# Editing a nanobody against a Methylotenera DUF4440 protein

The surface this nanobody covers is a patchwork of short helices, loops and strand residues, with charged and nonpolar side chains side by side. It belongs to a DUF4440 domain-containing protein from Methylotenera, and the sequence may be just one domain of it.

Target: MKNLDPQHEICKARRRYNDAILHRDVDAICRFFAPDYFVMTGRGVQSRGIHEQHRRWSESFSSDPIVCYRRRTTGLSVRKQFACAEERGSWAGKYFLNQRVVLVGGVYSAKWQMHENGEWLIQTEVFTTLKSFAVKA

Starting nanobody: EVQLQESGGGLVQAGGSLRLSCAASGRTSSIIFMGWFRQAPGKEREFVAEISWSGGSTYYADSVKGRFTISRDNAKNTVYLQMNSLKPEDTAVYYCAALVSGKTTTRYWGQGTQVTVSS

Predicted starting complex, target first:
Amino acid sequence: MKNLDPQHEICKARRRYNDAILHRDVDAICRFFAPDYFVMTGRGVQSRGIHEQHRRWSESFSSDPIVCYRRRTTGLSVRKQFACAEERGSWAGKYFLNQRVVLVGGVYSAKWQMHENGEWLIQTEVFTTLKSFAVKA
Amino acid sequence: EVQLQESGGGLVQAGGSLRLSCAASGRTSSIIFMGWFRQAPGKEREFVAEISWSGGSTYYADSVKGRFTISRDNAKNTVYLQMNSLKPEDTAVYYCAALVSGKTTTRYWGQGTQVTVSS
């Protein structure tokens, strides 16, 4: 595989991840998860592995017609010597709870690993909620 | 295990078109993406296009956007690559790839099909 600029590849993967959420395409959401992927969500839920993430996104989309999230990279530090990268960013989202639209947002951190063929995959994400408020649906 | 069988390669004049097909068989229920890579002589294998299997989202390398279209037929476990406005620099062996989710995510490769674009 061609050696590609890690910063460019990670930013491209994050854009594809956002696009996948927008189009509610769960296979595309999971495209860049590492096998040992772990996430701590803004609501404190822990999830491990690709299968659990696939199930959780599928259930979310089937039960919530408005759920959507977007992530925006604000900083990226690549450690080529160790085949890893550290990403920081901000996020925003919306979902239904108790017949109301909840608008949420905050910051996140992520660790990426380079895998076979030079492909960058997300190993860990931690989302922190900084704002949350409900509006009438 | 997933097996991939490509077809549709050949010789075509610059500006022409070709359509590649790739049929997947075996344990196909865990396929999450199918796509195409290519390798020209003396160069590294490069991404061309891929499509998410259930959702149908498509992604392309910048060098082929607007000229190539990836599509799928889930019932036939088949992915297609329509290649239009072909250029000599598109000459390569085109490999079908399937991304399969399991304990780990594994990529399977076809044997490749030669595409040659003459001036």

All structures and effects come from comparing computed models of the interface, not from measurement. Residues are numbered sequentially along each chain, with no antibody scheme. Every edit is to the binder, and each mutant is compared with the parent, the best design so far.

## 1. S52L+T104I

In CDR2, S52 hydrogen-bonds to target D25; in CDR3, T104 rests against target P35. How does S52L+T104I change predicted binding?

Result: It erodes predicted binding severely, and the mutant has no reliable placement on the target. Leucine cannot hydrogen-bond to aspartate through its side chain, a plausible cause, though T104I may share the blame.

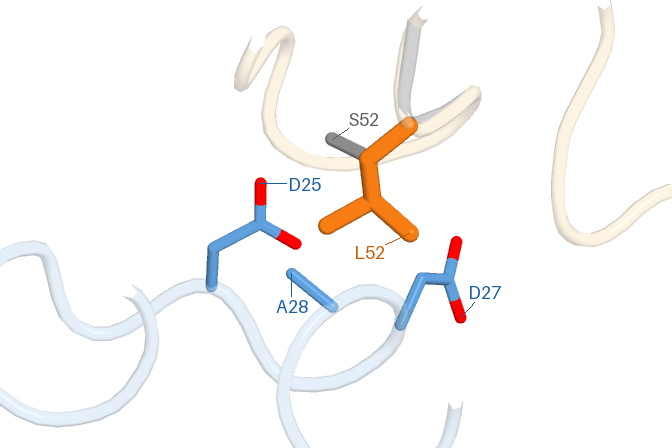
S52L is overlaid on the parent's pose near target D25, D27 and A28, with the old side chain gray, the new one orange and target residues blue. The close-ups each come from a single predicted structure, whose polar contacts are dashed; only those that persist from model to model count as bonds in the text.

## 2. E50W+S52N

Binder E50, in CDR2, forms salt bridges with target R16 and R31, while S52 bonds to target D25. Is E50W+S52N good or bad for predicted binding?

Result: Very bad; no dependable pose emerges. Tryptophan puts a bulky, neutral ring where an acid balanced the arginines, and asparagine may be too long for serine's place. Either could be responsible.

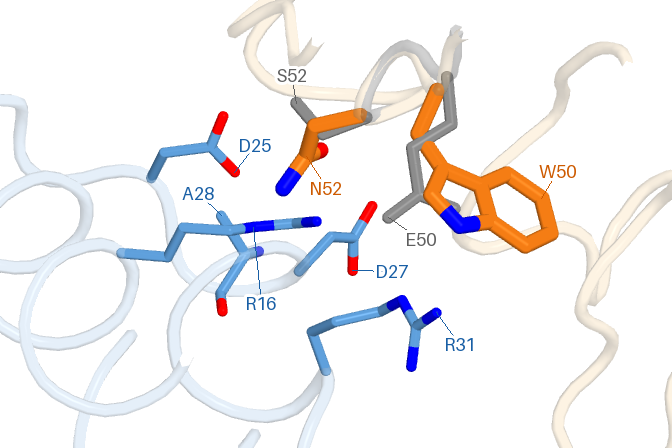
E50W+S52N is overlaid on the parent's pose beside target R16, D25 and R31.

## 3. S57D+T105F

S57, in CDR2, hydrogen-bonds to target D25 through both backbone and side chain. T105, in CDR3, only grazes target I50. What does S57D+T105F do to the modelled interaction?

Result: It loosens the modelled interaction greatly, leaving the pose uncertain. An aspartate facing D25 would be expected to repel it, and phenylalanine may crowd CDR3.

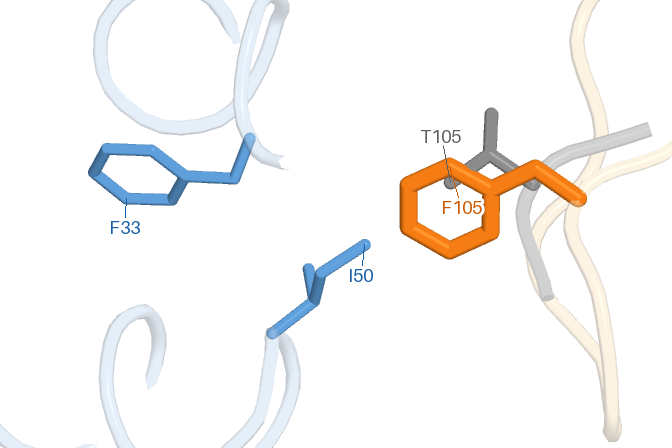
T105F is overlaid on the parent's pose near target F33 and I50.

## 4. W53N

W53, in CDR2, makes only faint contact with target D27. In what direction, if any, would W53N move predicted binding?

Result: Sharply downward, with no trustworthy pose. So faint a contact does not explain the loss. The tryptophan may instead support the loop whose serines meet the target's aspartates.

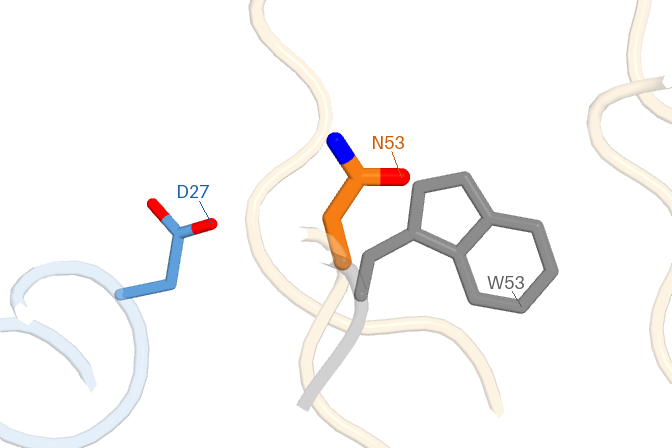
W53N is shown beside target D27.

## 5. G102K

G102, in CDR3, brushes target H51. How does G102K change predicted binding?

Result: It leaves predicted binding about as is, and the parent stays. Lysine also just brushes H51, so its flexible side chain probably finds room without finding a partner.

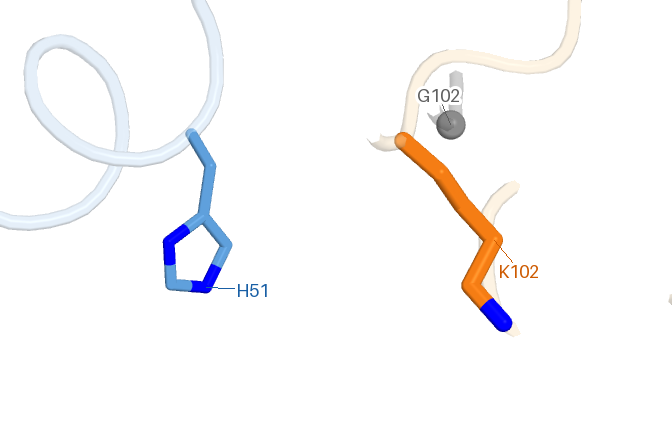
G102K is shown beside target H51.

## 6. F33W+E50Q

Binder F33, in CDR1, lies against target A28 and R31, and binder E50 pairs with target R16 and R31. Is F33W+E50Q good or bad for predicted binding?

Result: Very bad, and the model cannot place the mutant with confidence. Glutamine keeps glutamate's shape but drops its charge, which suggests that the salt bridges matter. The larger ring at 33 could also be at fault.

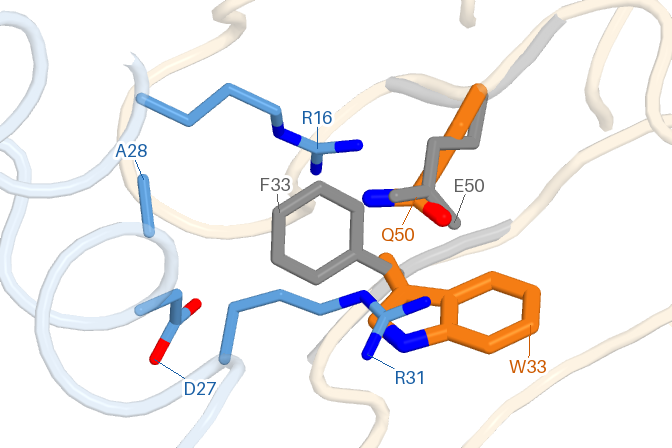
F33W+E50Q is overlaid on the parent's pose near target R16, A28 and R31.

## 7. G55P

G55, in CDR2, sits at the edge of contact with target D25. What does G55P do to the modelled interaction?

Result: It loosens the modelled interaction drastically, and no convincing pose remains. Glycine allows backbone angles that proline forbids, so the turn carrying binder S54 and S57 may be distorted.

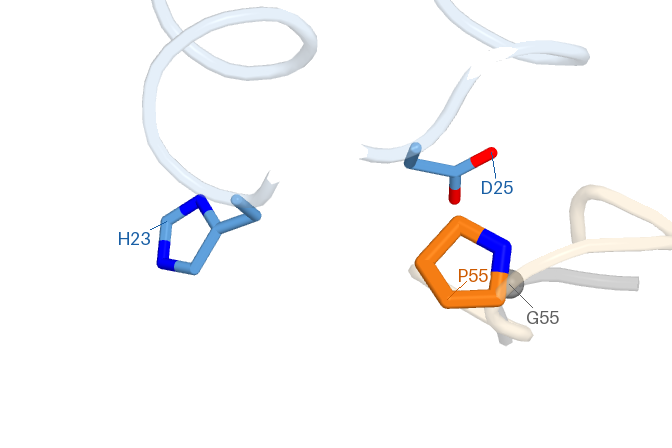
G55P is overlaid on the parent's pose near target H23 and D25.

## 8. Y59H+S101T

Y59, in CDR2, leans on target R16 and hydrogen-bonds to target D19. S101, in CDR3, hardly reaches target I50. In what direction, if any, would Y59H+S101T move predicted binding?

Result: Downward. H59 still meets R16 but loses the bond to D19, while T101 now packs against I50. The smaller ring may cost more than the threonine gains, although neither edit is tested alone.

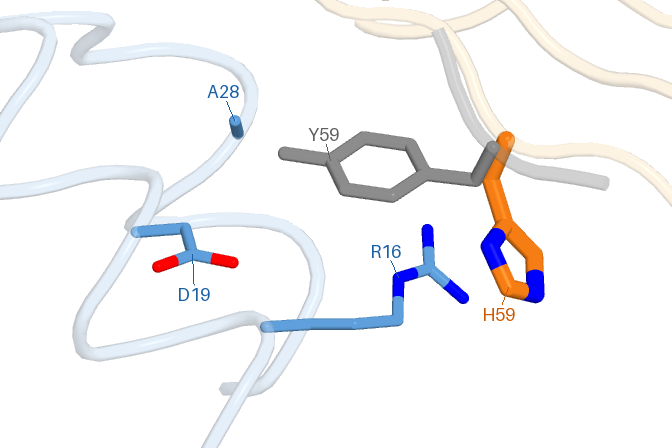
Y59H is shown with target R16, D19 and A28.

## 9. I32M+S101I

Binder I32, in CDR1, rests on target D27, and S101 makes little contact with target I50. How does I32M+S101I change predicted binding?

Result: It boosts predicted binding, and this mutant becomes the parent. M32 keeps D27 and also reaches target C30, while I101 settles against target I50 and H51. Added nonpolar packing is the likely reason, but the credit cannot be divided between the edits.

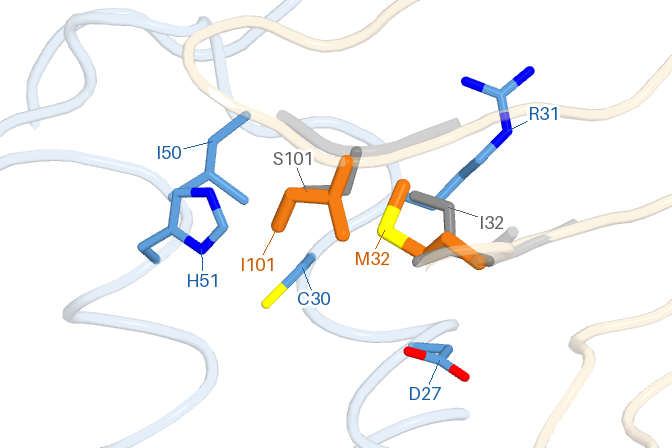
I32M+S101I is shown with target D27, C30, I50 and H51.

## 10. F33Y+G102N

In this parent, binder F33 contacts target D27, A28 and R31, and the backbone of G102 hydrogen-bonds to target H51. Is F33Y+G102N good or bad for predicted binding?

Result: Very bad. Y33 keeps A28 and R31 but loses D27, and N102 only skims H51, without the bond. Since position 102 tolerated lysine in the earlier parent, the added hydroxyl at 33 is a reasonable suspect, though unproven.

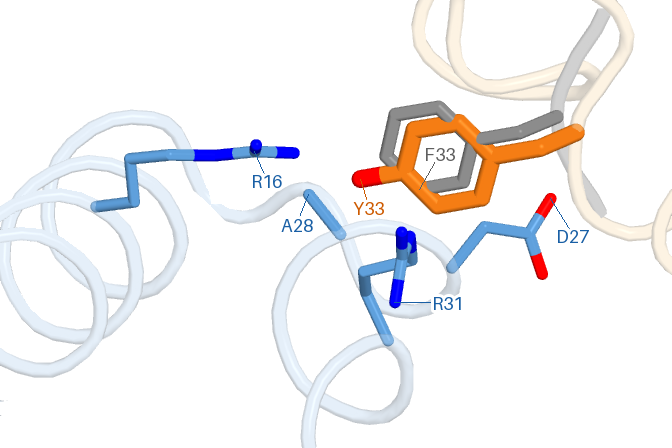
F33Y is shown with target R16, D27, A28 and R31.

## 11. I31W+Y59A

Binder I31, in CDR1, grazes target D27. Y59 lies against target R16, without the D19 bond in this parent. What does I31W+Y59A do to the modelled interaction?

Result: It loosens the modelled interaction. W31 still only grazes D27, A59 still touches R16, and binder T104 comes away from target P35. Alanine probably covers the arginine less well than a ring does, while tryptophan offers no evident compensation.

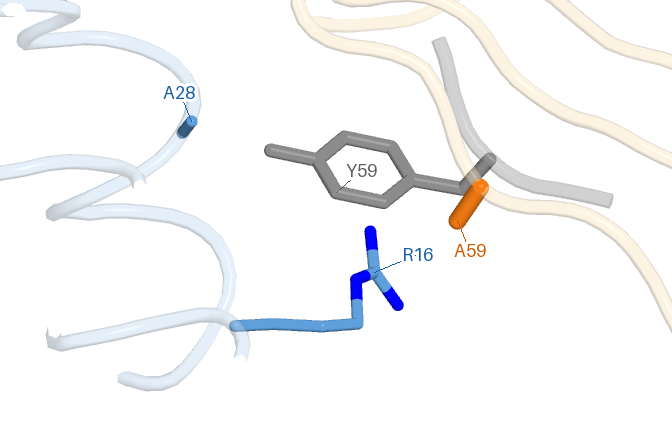
Y59A is shown with target R16 and A28.

## 12. G56F

G56, in CDR2, is in marginal contact with target D25. In what direction, if any, would G56F move predicted binding?

Result: Steeply downward. F56 itself scarcely meets D25. Binder Y59 gains contact with target F32, but binder M32 leaves target C30, E50 loses its salt bridge to target R16, and T104 leaves target P35. Such scattered changes suggest that replacing this glycine shifts how the whole nanobody sits.

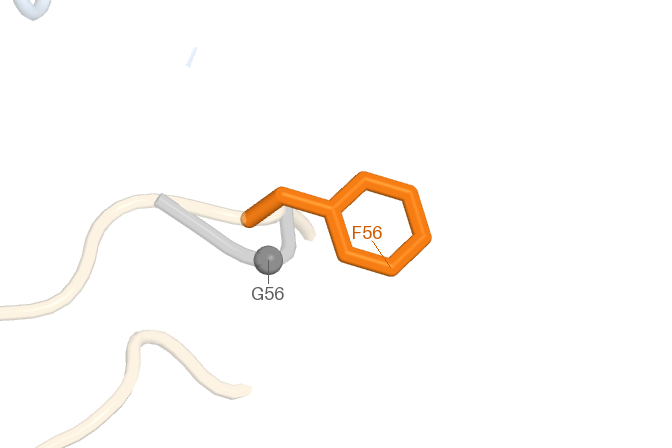
G56F is shown, with no target residue near enough to be drawn.

## 13. S52G+Y59F

S52 hydrogen-bonds to target D25, and Y59 packs against target R16. How does S52G+Y59F change predicted binding?

Result: It erodes predicted binding heavily, leaving no credible pose. Both edits remove a hydroxyl, but only serine's bonds to the target in this parent, making it the likelier loss. Larger and smaller residues at 52 have now fared badly, always alongside another edit.

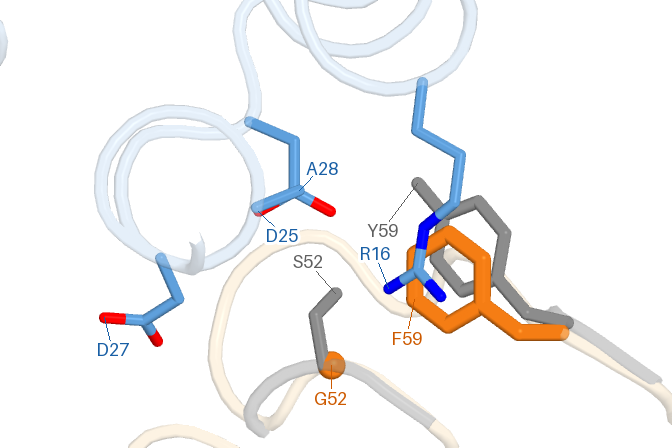
S52G+Y59F is overlaid on the parent's pose near target R16 and D25.

## 14. T105S

T105, in CDR3, lightly touches target P35 and I50. Is T105S good or bad for predicted binding?

Result: Good, and the edit is carried into a new parent. S105 nestles against target P35 and H115. Binder T104 gives up P35 and hydrogen-bonds to the backbone of target F33, while framework E44 gains contact with target K2. Removing a methyl group seems to let CDR3 seat more closely.

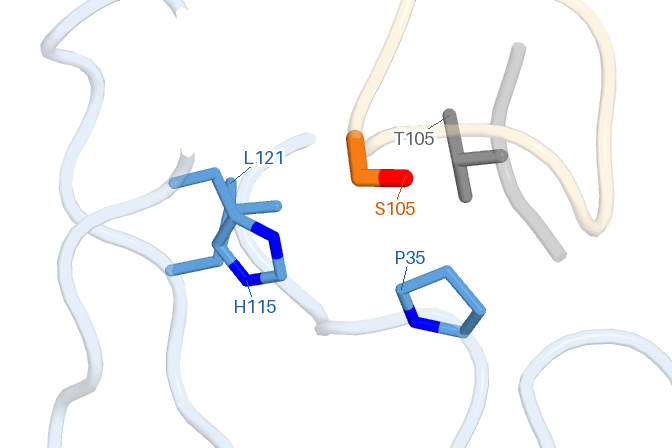
T105S is shown near target P35, H115 and L121, with the earlier binder overlaid on the mutant's pose.

## 15. W53K+G102E

W53 skims target D27, and G102 skims target P35, I50 and H51. What does W53K+G102E do to the modelled interaction?

Result: It loosens the modelled interaction greatly. K53 forms no salt bridge with D27, and E102 brushes only H51. Binder S54 trades its bonds to D27 for bonding to target D25, and I101 loses H51. This fits a structural role for W53, though the glutamate may contribute.

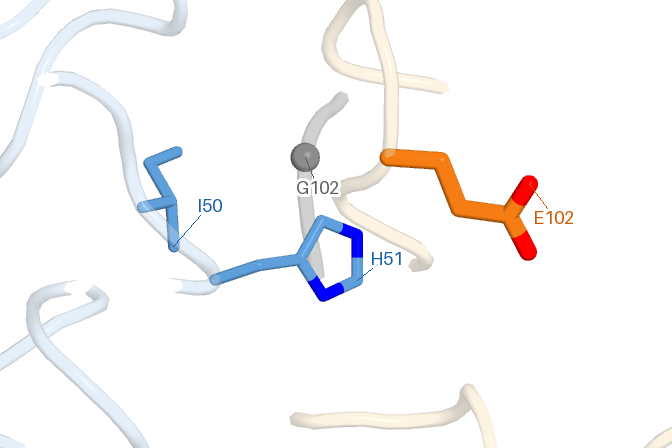
G102E is shown with target I50 and H51.

## What this target wants

The best design is mutant 14, which carries I32M+S101I+T105S. It has a confidently modelled interface and is predicted to bind far better than the starting nanobody.

Final nanobody: EVQLQESGGGLVQAGGSLRLSCAASGRTSSIMFMGWFRQAPGKEREFVAEISWSGGSTYYADSVKGRFTISRDNAKNTVYLQMNSLKPEDTAVYYCAALVIGKTSTRYWGQGTQVTVSS

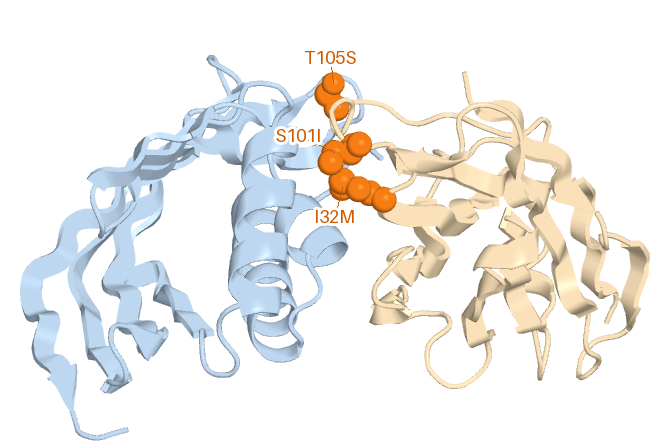
The final complex has the target in pale blue, the binder in pale orange and the side chains changed from the start as orange spheres.

The predictions favor a polar CDR2 left intact: an acid at binder 50 for target R16 and R31, serines at 52 and 57 for target D25, and serine at 54 for target D27. They also favor keeping W53, G55 and G56, which have little direct contact but probably shape the loop.

Around this core, the favored binder has methionine at 32 against target D27 and C30, phenylalanine at 33 against target A28 and R31, and tyrosine at 59 against target R16. In CDR3, it has isoleucine at 101 on target I50, H51 and H54, and a small serine at 105 by target P35 and H115. Left unedited throughout, binder L99 rests on target R31, R107 pairs with target E119, and framework F37, E44 and R45 meet the target's N-terminus.

The predictions argue against neutralizing binder E50, placing an acid opposite target D25, replacing the CDR2 glycines, or enlarging binder 33 or 105. Only the glycine warning rests on single edits; the others are inferred from paired ones.